# Fitting a nanobody to an Aminobacterium cell division protein

The site on this cell division protein from Aminobacterium posed a mixed chemical problem. Hydrophobic side chains lay beside glutamates, lysines and exposed backbone groups, so a binder had to cover greasy surface while giving nearby polar atoms a partner or access to water.

Target sequence: MISQEKRAIVLGKQLFVDLWSLEGFEGIVCENPSDIAGTYRELLEESIAFIIVEEQWFNELPDTYRKRFEKMQRPVWIPFPSLLLGRD

Starting nanobody (VHH): QVKLQESGGGLVQPGESLTLSCAVSVRLSDLIFMGWYRQAPGKQREMVASINAYGYIMYLDSVKGRFTVSRDNTKNTVKLQMNSLKPEDTAIYYCNAAQEGTGSIAEYWGQGTQVTVSS

In silico complex, binder last:
């Protein structure tokens, strides 16, 4: 089966987003997870199939947002660790 | 290209278990996301379980506690253990994978395997 290219947005703190931008990905920076309400509507854009989200940031979201995002069938949320920041 | 092949579907009675397996043609570490979706007749396809390359797991609420997703990096397989099956779990189950591209995601689907739980 031929792959289907899908649009993804990177979400997390500045450094996480900057590192993924080096790979060509568009990102949205949200330093404090509690401030997600100001960003949430941008993530609902129909063309976005995936959210690559900084894992620690995602785990610190208010429960109502995190549970909502985990239930979303579109976009699909992919938590990704900050391993690219020089951690083991 | 990534190829995905499901196996392990079948007909079972309520309360029984099945293990679905997905053979993956690349190293699992080359994928940023692997998941299981299902689609019942007349319904939209829905994700039931997912696992990323680093072990982060998510489940659909209705299967949490009954289904377990796992991976075997040495066999390049992703598995879905389905316990306490219910008629509502009847569906075609699809293996899904996502690979990082340049600025985008390459998504792949298997052909599906039928799971039928008699009512």
């Amino acid at each position: 089966m031929i792959s289907q290219e899908k649009r993804a947005i990177v979400l997390g703190k500045q450094l996480f987003v900057d590192l993924w931008s080096l790979e060509g990905f568009e990102g949205i920076v949200c330093e404090n997870p509690s401030d997600i309400a100001g960003t949430y509507r941008e993530l609902l854009e129909e063309s976005i199939a995936f959210i690559i989200v900084e894992e620690q940031w995602f785990n610190e979201l208010p429960d109502t947002y995190r549970k909502r995002f985990e239930k979303m069938q579109r976009p699909v949320w992919i938590p990704f660790p900050s391993l690219l920041l020089g951690r083991d | 290209q990534v190829k995905l092949q499901e196996s392990g579907g079948g007909l079972v009675q309520p309360g029984e278990s099945l293990t679905l397996s997905c053979a993956v043609s690349v190293r699992l570490s080359d994928l940023i996301f692997m998941g299981w979706y299902r689609q019942a007749p007349g319904k939209q396809r829905e994700m039931v379980a997912s696992i990323n390359a680093y072990g982060y797991i998510m489940y659909l609420d209705s299967v949490k506690g009954r289904f377990t997703v796992s991976r075997d990096n040495t066999k390049n397989t992703v598995k879905l253990q389905m316990n306490s099956l219910k008629p509502e779990d009847t569906a075609i189950y699809y293996c899904n994978a996502a690979q990082e591209g340049t600025g985008s995601i390459a998504e792949y689907w298997g052909q599906g395997t039928q799971v039928t739980v008699s009512s």

All structures and binding outcomes here were predicted from modeled complexes, not measured. Residues are numbered sequentially along each chain, without an antibody numbering scheme.

All three binding loops met the target in the starting model. CDR1 lay against target V76 and I78, CDR2 reached target P79 to P81 and a neighboring helix, and CDR3 paired with the backbone of target Q4 and K6. Each trial made substitutions in the best design so far.

## 1. Y56K and G103T

Y56K in CDR2 and G103T in CDR3 together scored far below the starting design. Binder Y56 had rested against target E55, F58 and P79 and hydrogen-bonded to N59; lysine kept only P79. Binder T103 touched target G24 but lacked glycine's backbone hydrogen bond to target E23. Either loss could have been responsible, and neither substitution was kept.

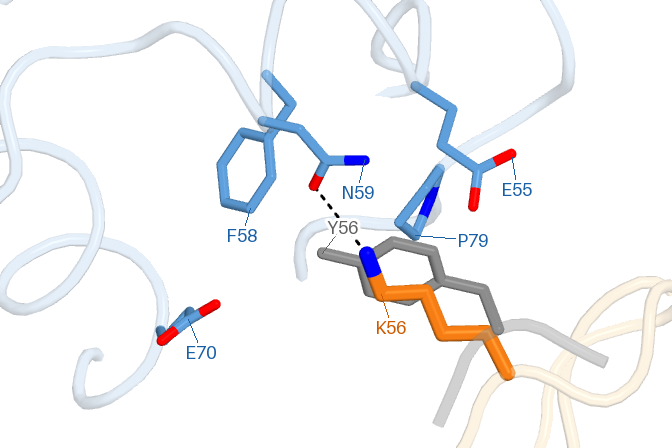
Binder Y56K near target E55, F58, N59, E70 and P79, with the old side chain gray, the new one orange and target residues blue. The close-ups each come from a single predicted structure, whose polar contacts are dashed; the description keeps to bonds found in a majority of the models.

## 2. N52S and Y54G

The CDR2 pair N52S and Y54G came out ahead in the prediction. Binder N52 had hydrogen-bonded to the backbone of target P79, whereas serine packed against that residue. Glycine gave up tyrosine's packing on target F80 and P81, while binder A53 gained contact with F80. Smaller side chains may have let the loop settle more comfortably. Both substitutions were carried forward.

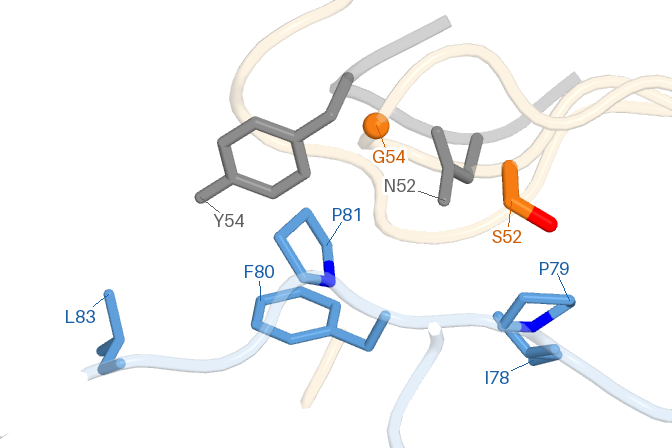
Binder N52S and Y54G beside target I78, P79, F80 and P81.

## 3. T102K and A106Y

T102K and A106Y, both in CDR3, left the prediction about unchanged. Lysine, like threonine before it, only grazed target E23. Tyrosine lay against target S3 and E5, where alanine had made little contact. The added contact brought no evident benefit, and the pair was dropped.

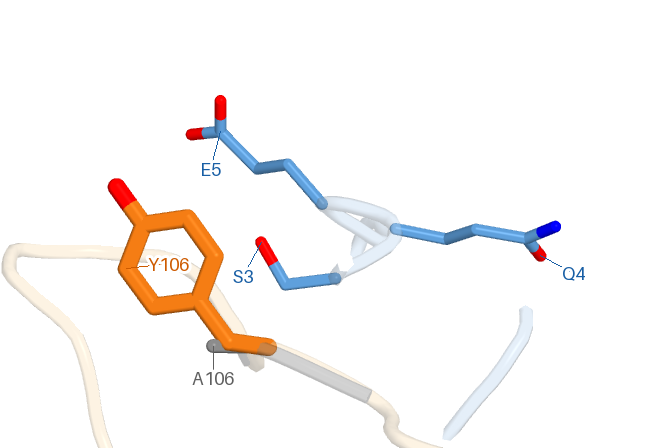
Binder A106Y with target S3, Q4 and E5.

## 4. I32L, Y56L and E100R

With one substitution in each loop, I32L, Y56L and E100R scored level with the best design so far and were not retained. Binder L32 traded target I52 for W20, and binder L56 kept only target P79 of tyrosine's partners. Arginine preserved glutamate's packing on target W20 and F25 while removing a negative charge near target E23. Relief of that repulsion may have offset the lost tyrosine contacts.

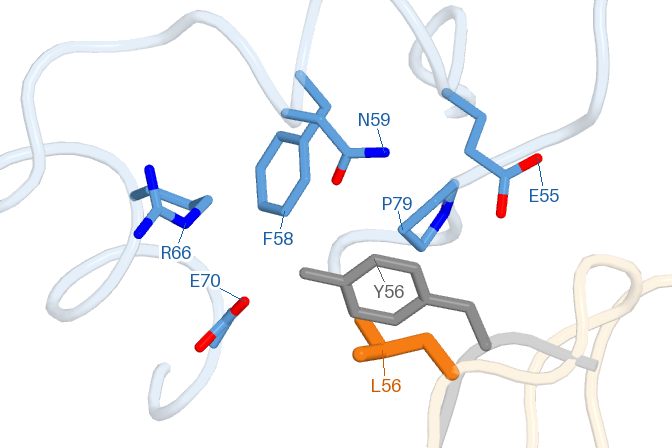
Binder Y56L among target E55, F58, E70 and P79.

## 5. F33L and S52T

Neither a predicted gain nor a loss followed from F33L in CDR1 and S52T in CDR2. Leucine held phenylalanine's contact with target I78 but lost V76, and threonine only brushed target P79, where serine had packed. The aromatic ring at binder position 33 therefore seemed dispensable, though the pair was not adopted.

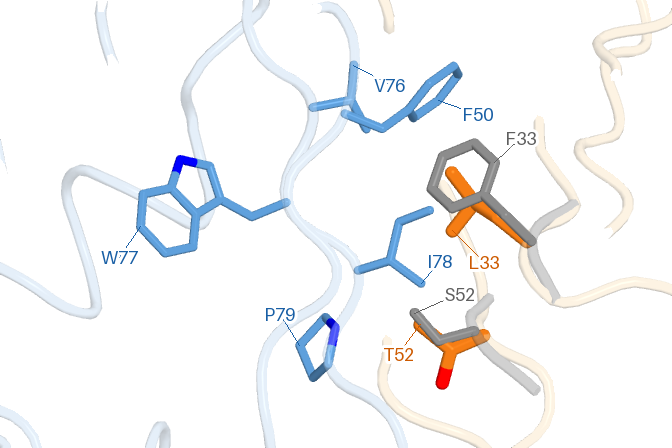
Binder F33L and S52T near target V76, W77, I78 and P79.

## 6. S104T and E107P

S104T and E107P in CDR3 produced a predicted loss and were discarded. Threonine kept serine's hydrogen bond to target E5. Proline lost glutamate's salt bridge to target K6 and its backbone pairing with Q4, bonding to S3 instead. Having neither a charge nor a backbone NH, proline was the likelier cause, although it was not tested alone.

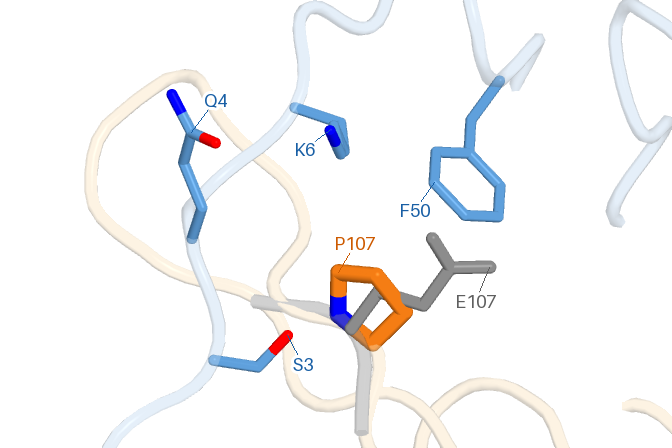
Binder E107P with target S3, Q4, K6 and F50.

## 7. Y56G, A106S and E107T

The combination of Y56G, A106S and E107T came out far behind in the prediction. In the best design so far, binder Y56 packed against target E55, F58, E70 and P79 and hydrogen-bonded to E70; glycine made no stable contact. Binder S106 remained peripheral, while T107 kept the backbone pairing with target Q4 but lost the salt bridge. Removing both ring and charge plausibly weakened two separate patches, and nothing was kept.

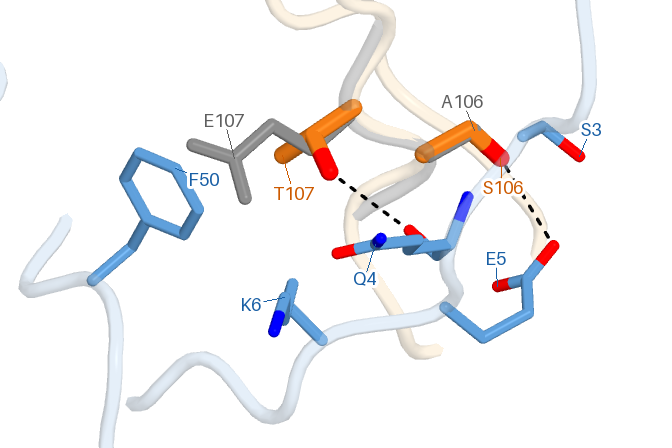
Binder E107T and A106S near target Q4, E5, K6 and F50.

## 8. Y56N, G103D and E107L

A large predicted loss ruled out Y56N, G103D and E107L. The variant could not be placed reliably on the target, so no new contacts could explain the result. The original residues had supplied aromatic packing, a backbone bond to target E23 and the salt bridge to target K6, all of which were put at risk.

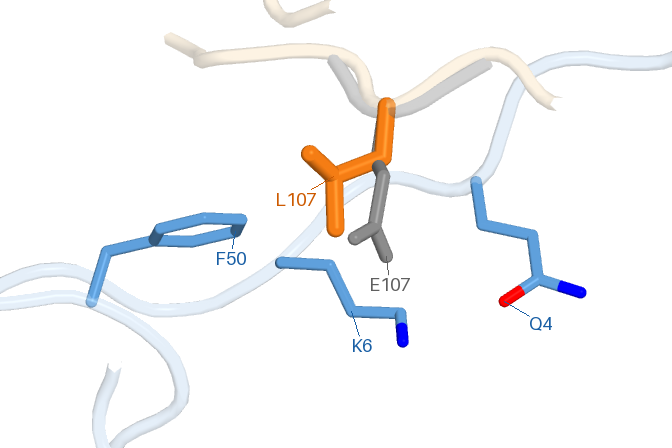
Binder E107L near target Q4, K6 and F50, with the variant laid onto the earlier design's pose.

## 9. G101R and S104G

G101R and S104G in CDR3 scored about the same as the best design so far, which stayed in place. Arginine, like the glycine it replaced, only skimmed the surface around target E23 and F25. Binder G104 lost serine's hydrogen bond to target E5, suggesting that this bond contributed little.

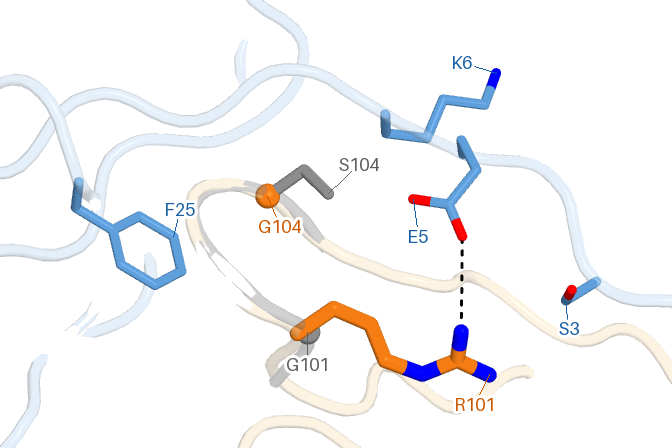
Binder S104G and G101R with target S3, E5, K6 and F25.

## 10. F33L, S52T and A98L

F33L and S52T returned alongside A98L in CDR3, and the prediction again held steady. Binder A98 had scarcely reached target F50, whereas leucine packed against both F50 and I78. Binder L33 again lost target V76, and T52 rested on target P79. The extra hydrophobic contact gave no net advantage in this combination, which was set aside.

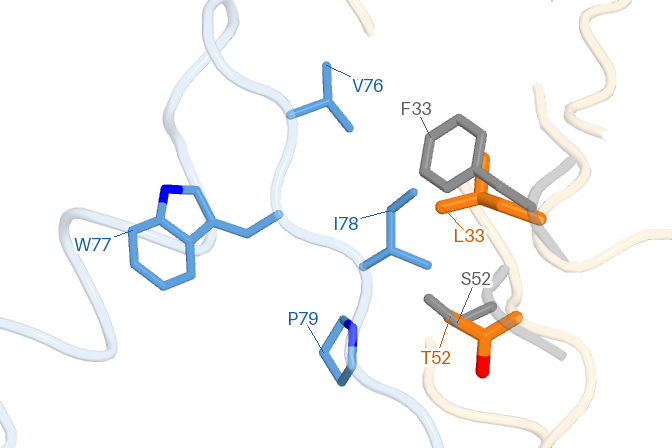
Binder F33L and S52T along target V76, W77, I78 and P79.

## 11. G54W and Y56T

In CDR2, G54W and Y56T scored below the best design so far and were not kept. Tryptophan added packing on target P81. Threonine hydrogen-bonded to target E55 and touched P79, but lost tyrosine's contacts with F58 and E70. Binder S52 and A53 also lost their packing, so a ring at position 54 apparently could not stand in for one at 56.

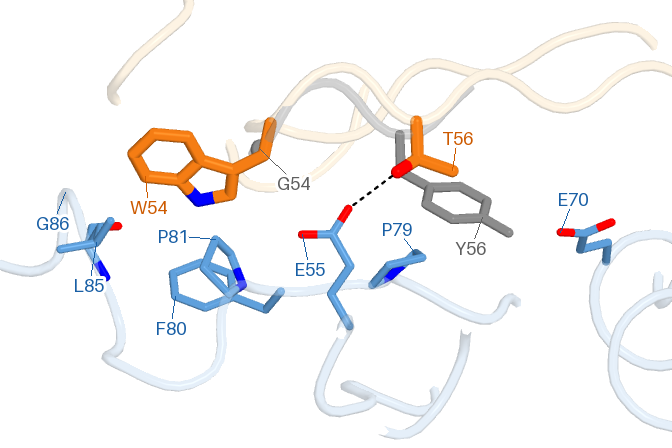
Binder Y56T and G54W near target E55, E70, P79 and P81.

## 12. I32V, E100W and I105F

I32V, E100W and I105F fell far behind in the prediction and were dropped. Valine retained target I78 but lost I52 and F80, and tryptophan exchanged target F25 for F80. Binder F105 kept isoleucine's contacts and also reached target A8, I52 and I78. Two bulkier CDR3 residues may have crowded this hydrophobic patch, but the contacts did not single out a cause.

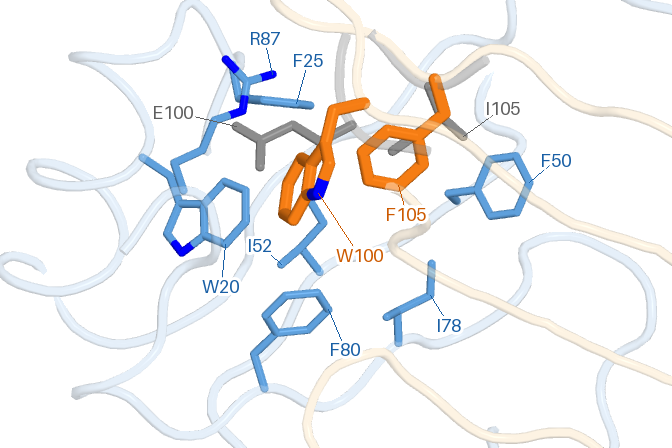
Binder I105F and E100W among target W20, F25, F50, I52, I78 and F80.

## 13. F33Q, A98L and T102R

F33Q, A98L and T102R delivered a predicted gain, and all three were carried forward. Glutamine gave up target V76, kept I78 and added a hydrogen bond to the backbone of W77. Leucine spanned target F50 and I78, arginine hardly met target E23, and binder I32 gained target W20.

An amide can satisfy an exposed backbone group in a way that phenylalanine cannot. Since A98L had brought no gain in trial 10, the new bond was a plausible contributor, but no substitution was isolated.

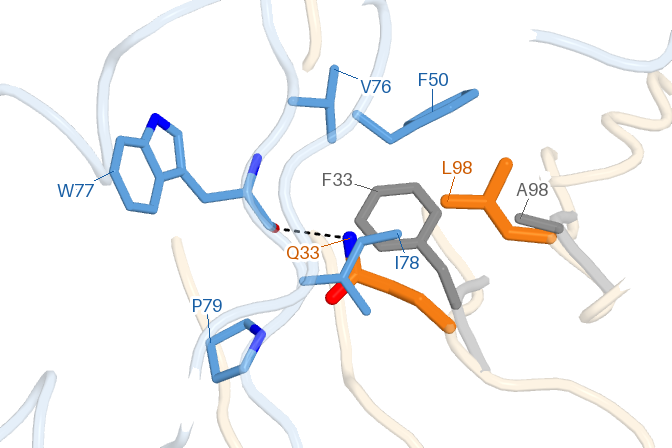
Binder F33Q and A98L with target F50, V76, W77 and I78.

## 14. Q33I and G103L

Q33I with G103L scored far below the new best design so far and was discarded. Isoleucine still touched target I78 but could not hydrogen-bond to W77. Binder L103, like threonine in trial 1, touched target G24 and lost the backbone bond to E23. Glycine may permit a backbone shape or close approach that larger residues hinder.

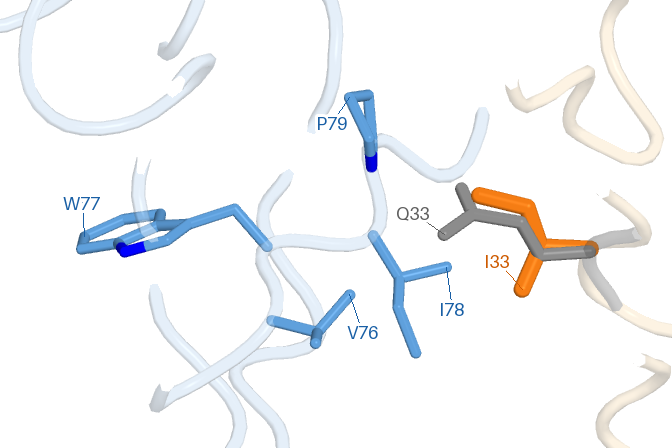
Binder Q33I beside target V76, W77, I78 and P79.

## 15. L98V and Y108R

The CDR3 substitutions L98V and Y108R came out behind in the prediction, and neither was kept. Valine still reached target F50 and I78, while arginine largely lost tyrosine's contact with target S3. Hydrogen bonds also vanished from binder Q33 to target W77 and from binder E107 to target Q4, suggesting that the disturbance spread beyond the substituted positions.

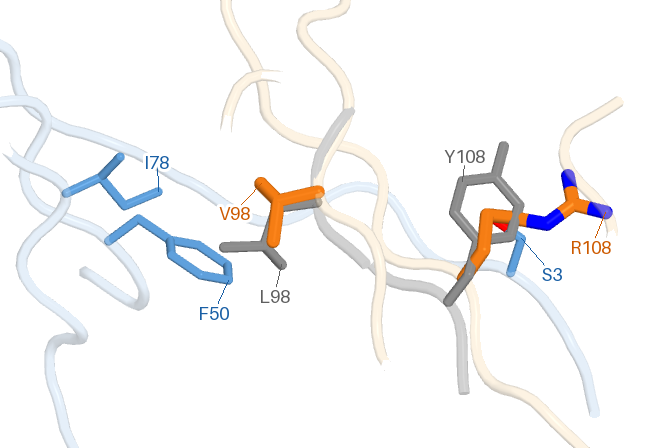
Binder L98V and Y108R with target S3, F50 and I78.

## 16. Q33Y and G101N

Pairing Q33Y with G101N gave a predicted loss, leaving the best design so far unchanged. Tyrosine covered target V76 and I78 but lacked glutamine's bond to W77, and binder I32 lost target W20 and I52. Asparagine added a hydrogen bond to target E5, which apparently did not compensate.

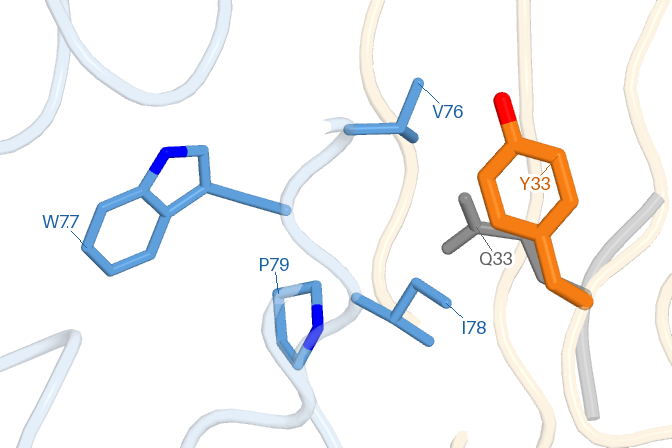
Binder Q33Y near target V76, W77, I78 and P79.

## 17. E100L and S104T

E100L and S104T in CDR3 came out about even in the prediction and were not adopted. Leucine kept glutamate's packing on target W20 and F25 without placing a like charge near E23. Threonine preserved the bond to target E5, while binder I105 traded target F25 for A8. Removing the apparent repulsion was thus not enough for a gain in this pair.

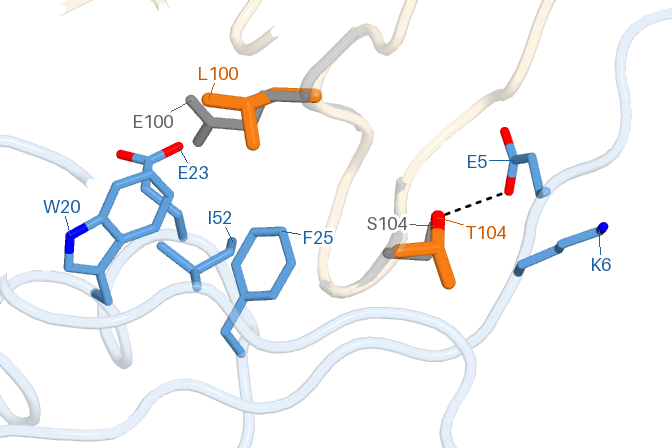
Binder E100L and S104T among target E5, K6, W20, E23 and F25.

## The resulting design

The best design overall came from trial 13. It carried F33Q, N52S, Y54G, A98L and T102R, and it scored far above the start. In its confidently modeled interface, binder S52 also hydrogen-bonded to the backbone of target P79.

Final sequence: QVKLQESGGGLVQPGESLTLSCAVSVRLSDLIQMGWYRQAPGKQREMVASISAGGYIMYLDSVKGRFTVSRDNTKNTVKLQMNSLKPEDTAIYYCNALQEGRGSIAEYWGQGTQVTVSS

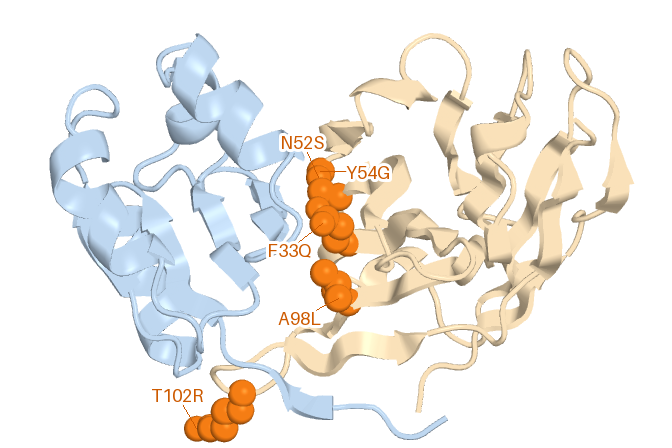
The whole final complex, with the target pale blue, the binder pale orange and side chains that differ from the start as orange spheres.

## What this target wants from a binder

The predictions favored moderately sized hydrophobic residues at binder I32, L98 and I105, covering the patch formed by target W20, F25, F50, I52, I78 and F80. Around that patch they favored hydrogen bonds to the target's backbone: from the side chain of binder Q33 to target W77, and from the backbone of binder G103, I105 and E107 to target E23, K6 and Q4, respectively. Acidic binder residues E107 and D61 paired with target K6 and K71, although the framework residue D61 was never varied.

In CDR2, the favored arrangement was small residues at 52 and 54 beside a tyrosine at 56. Binder position 100 accepted glutamate, arginine or leucine, each packing on target W20 and F25, and binder positions 102, 104 and 106 appeared tolerant.

The predictions disfavored every variant that replaced binder G103 or E107, and all but one that replaced Y56. Variants that exchanged Q33 for a hydrophobic or aromatic residue, put aromatics at both 100 and 105, or combined a shorter residue at 98 with loss of Y108 also fell behind. Because substitutions always came in groups, these preferences remain inferences, strongest where several trials agreed.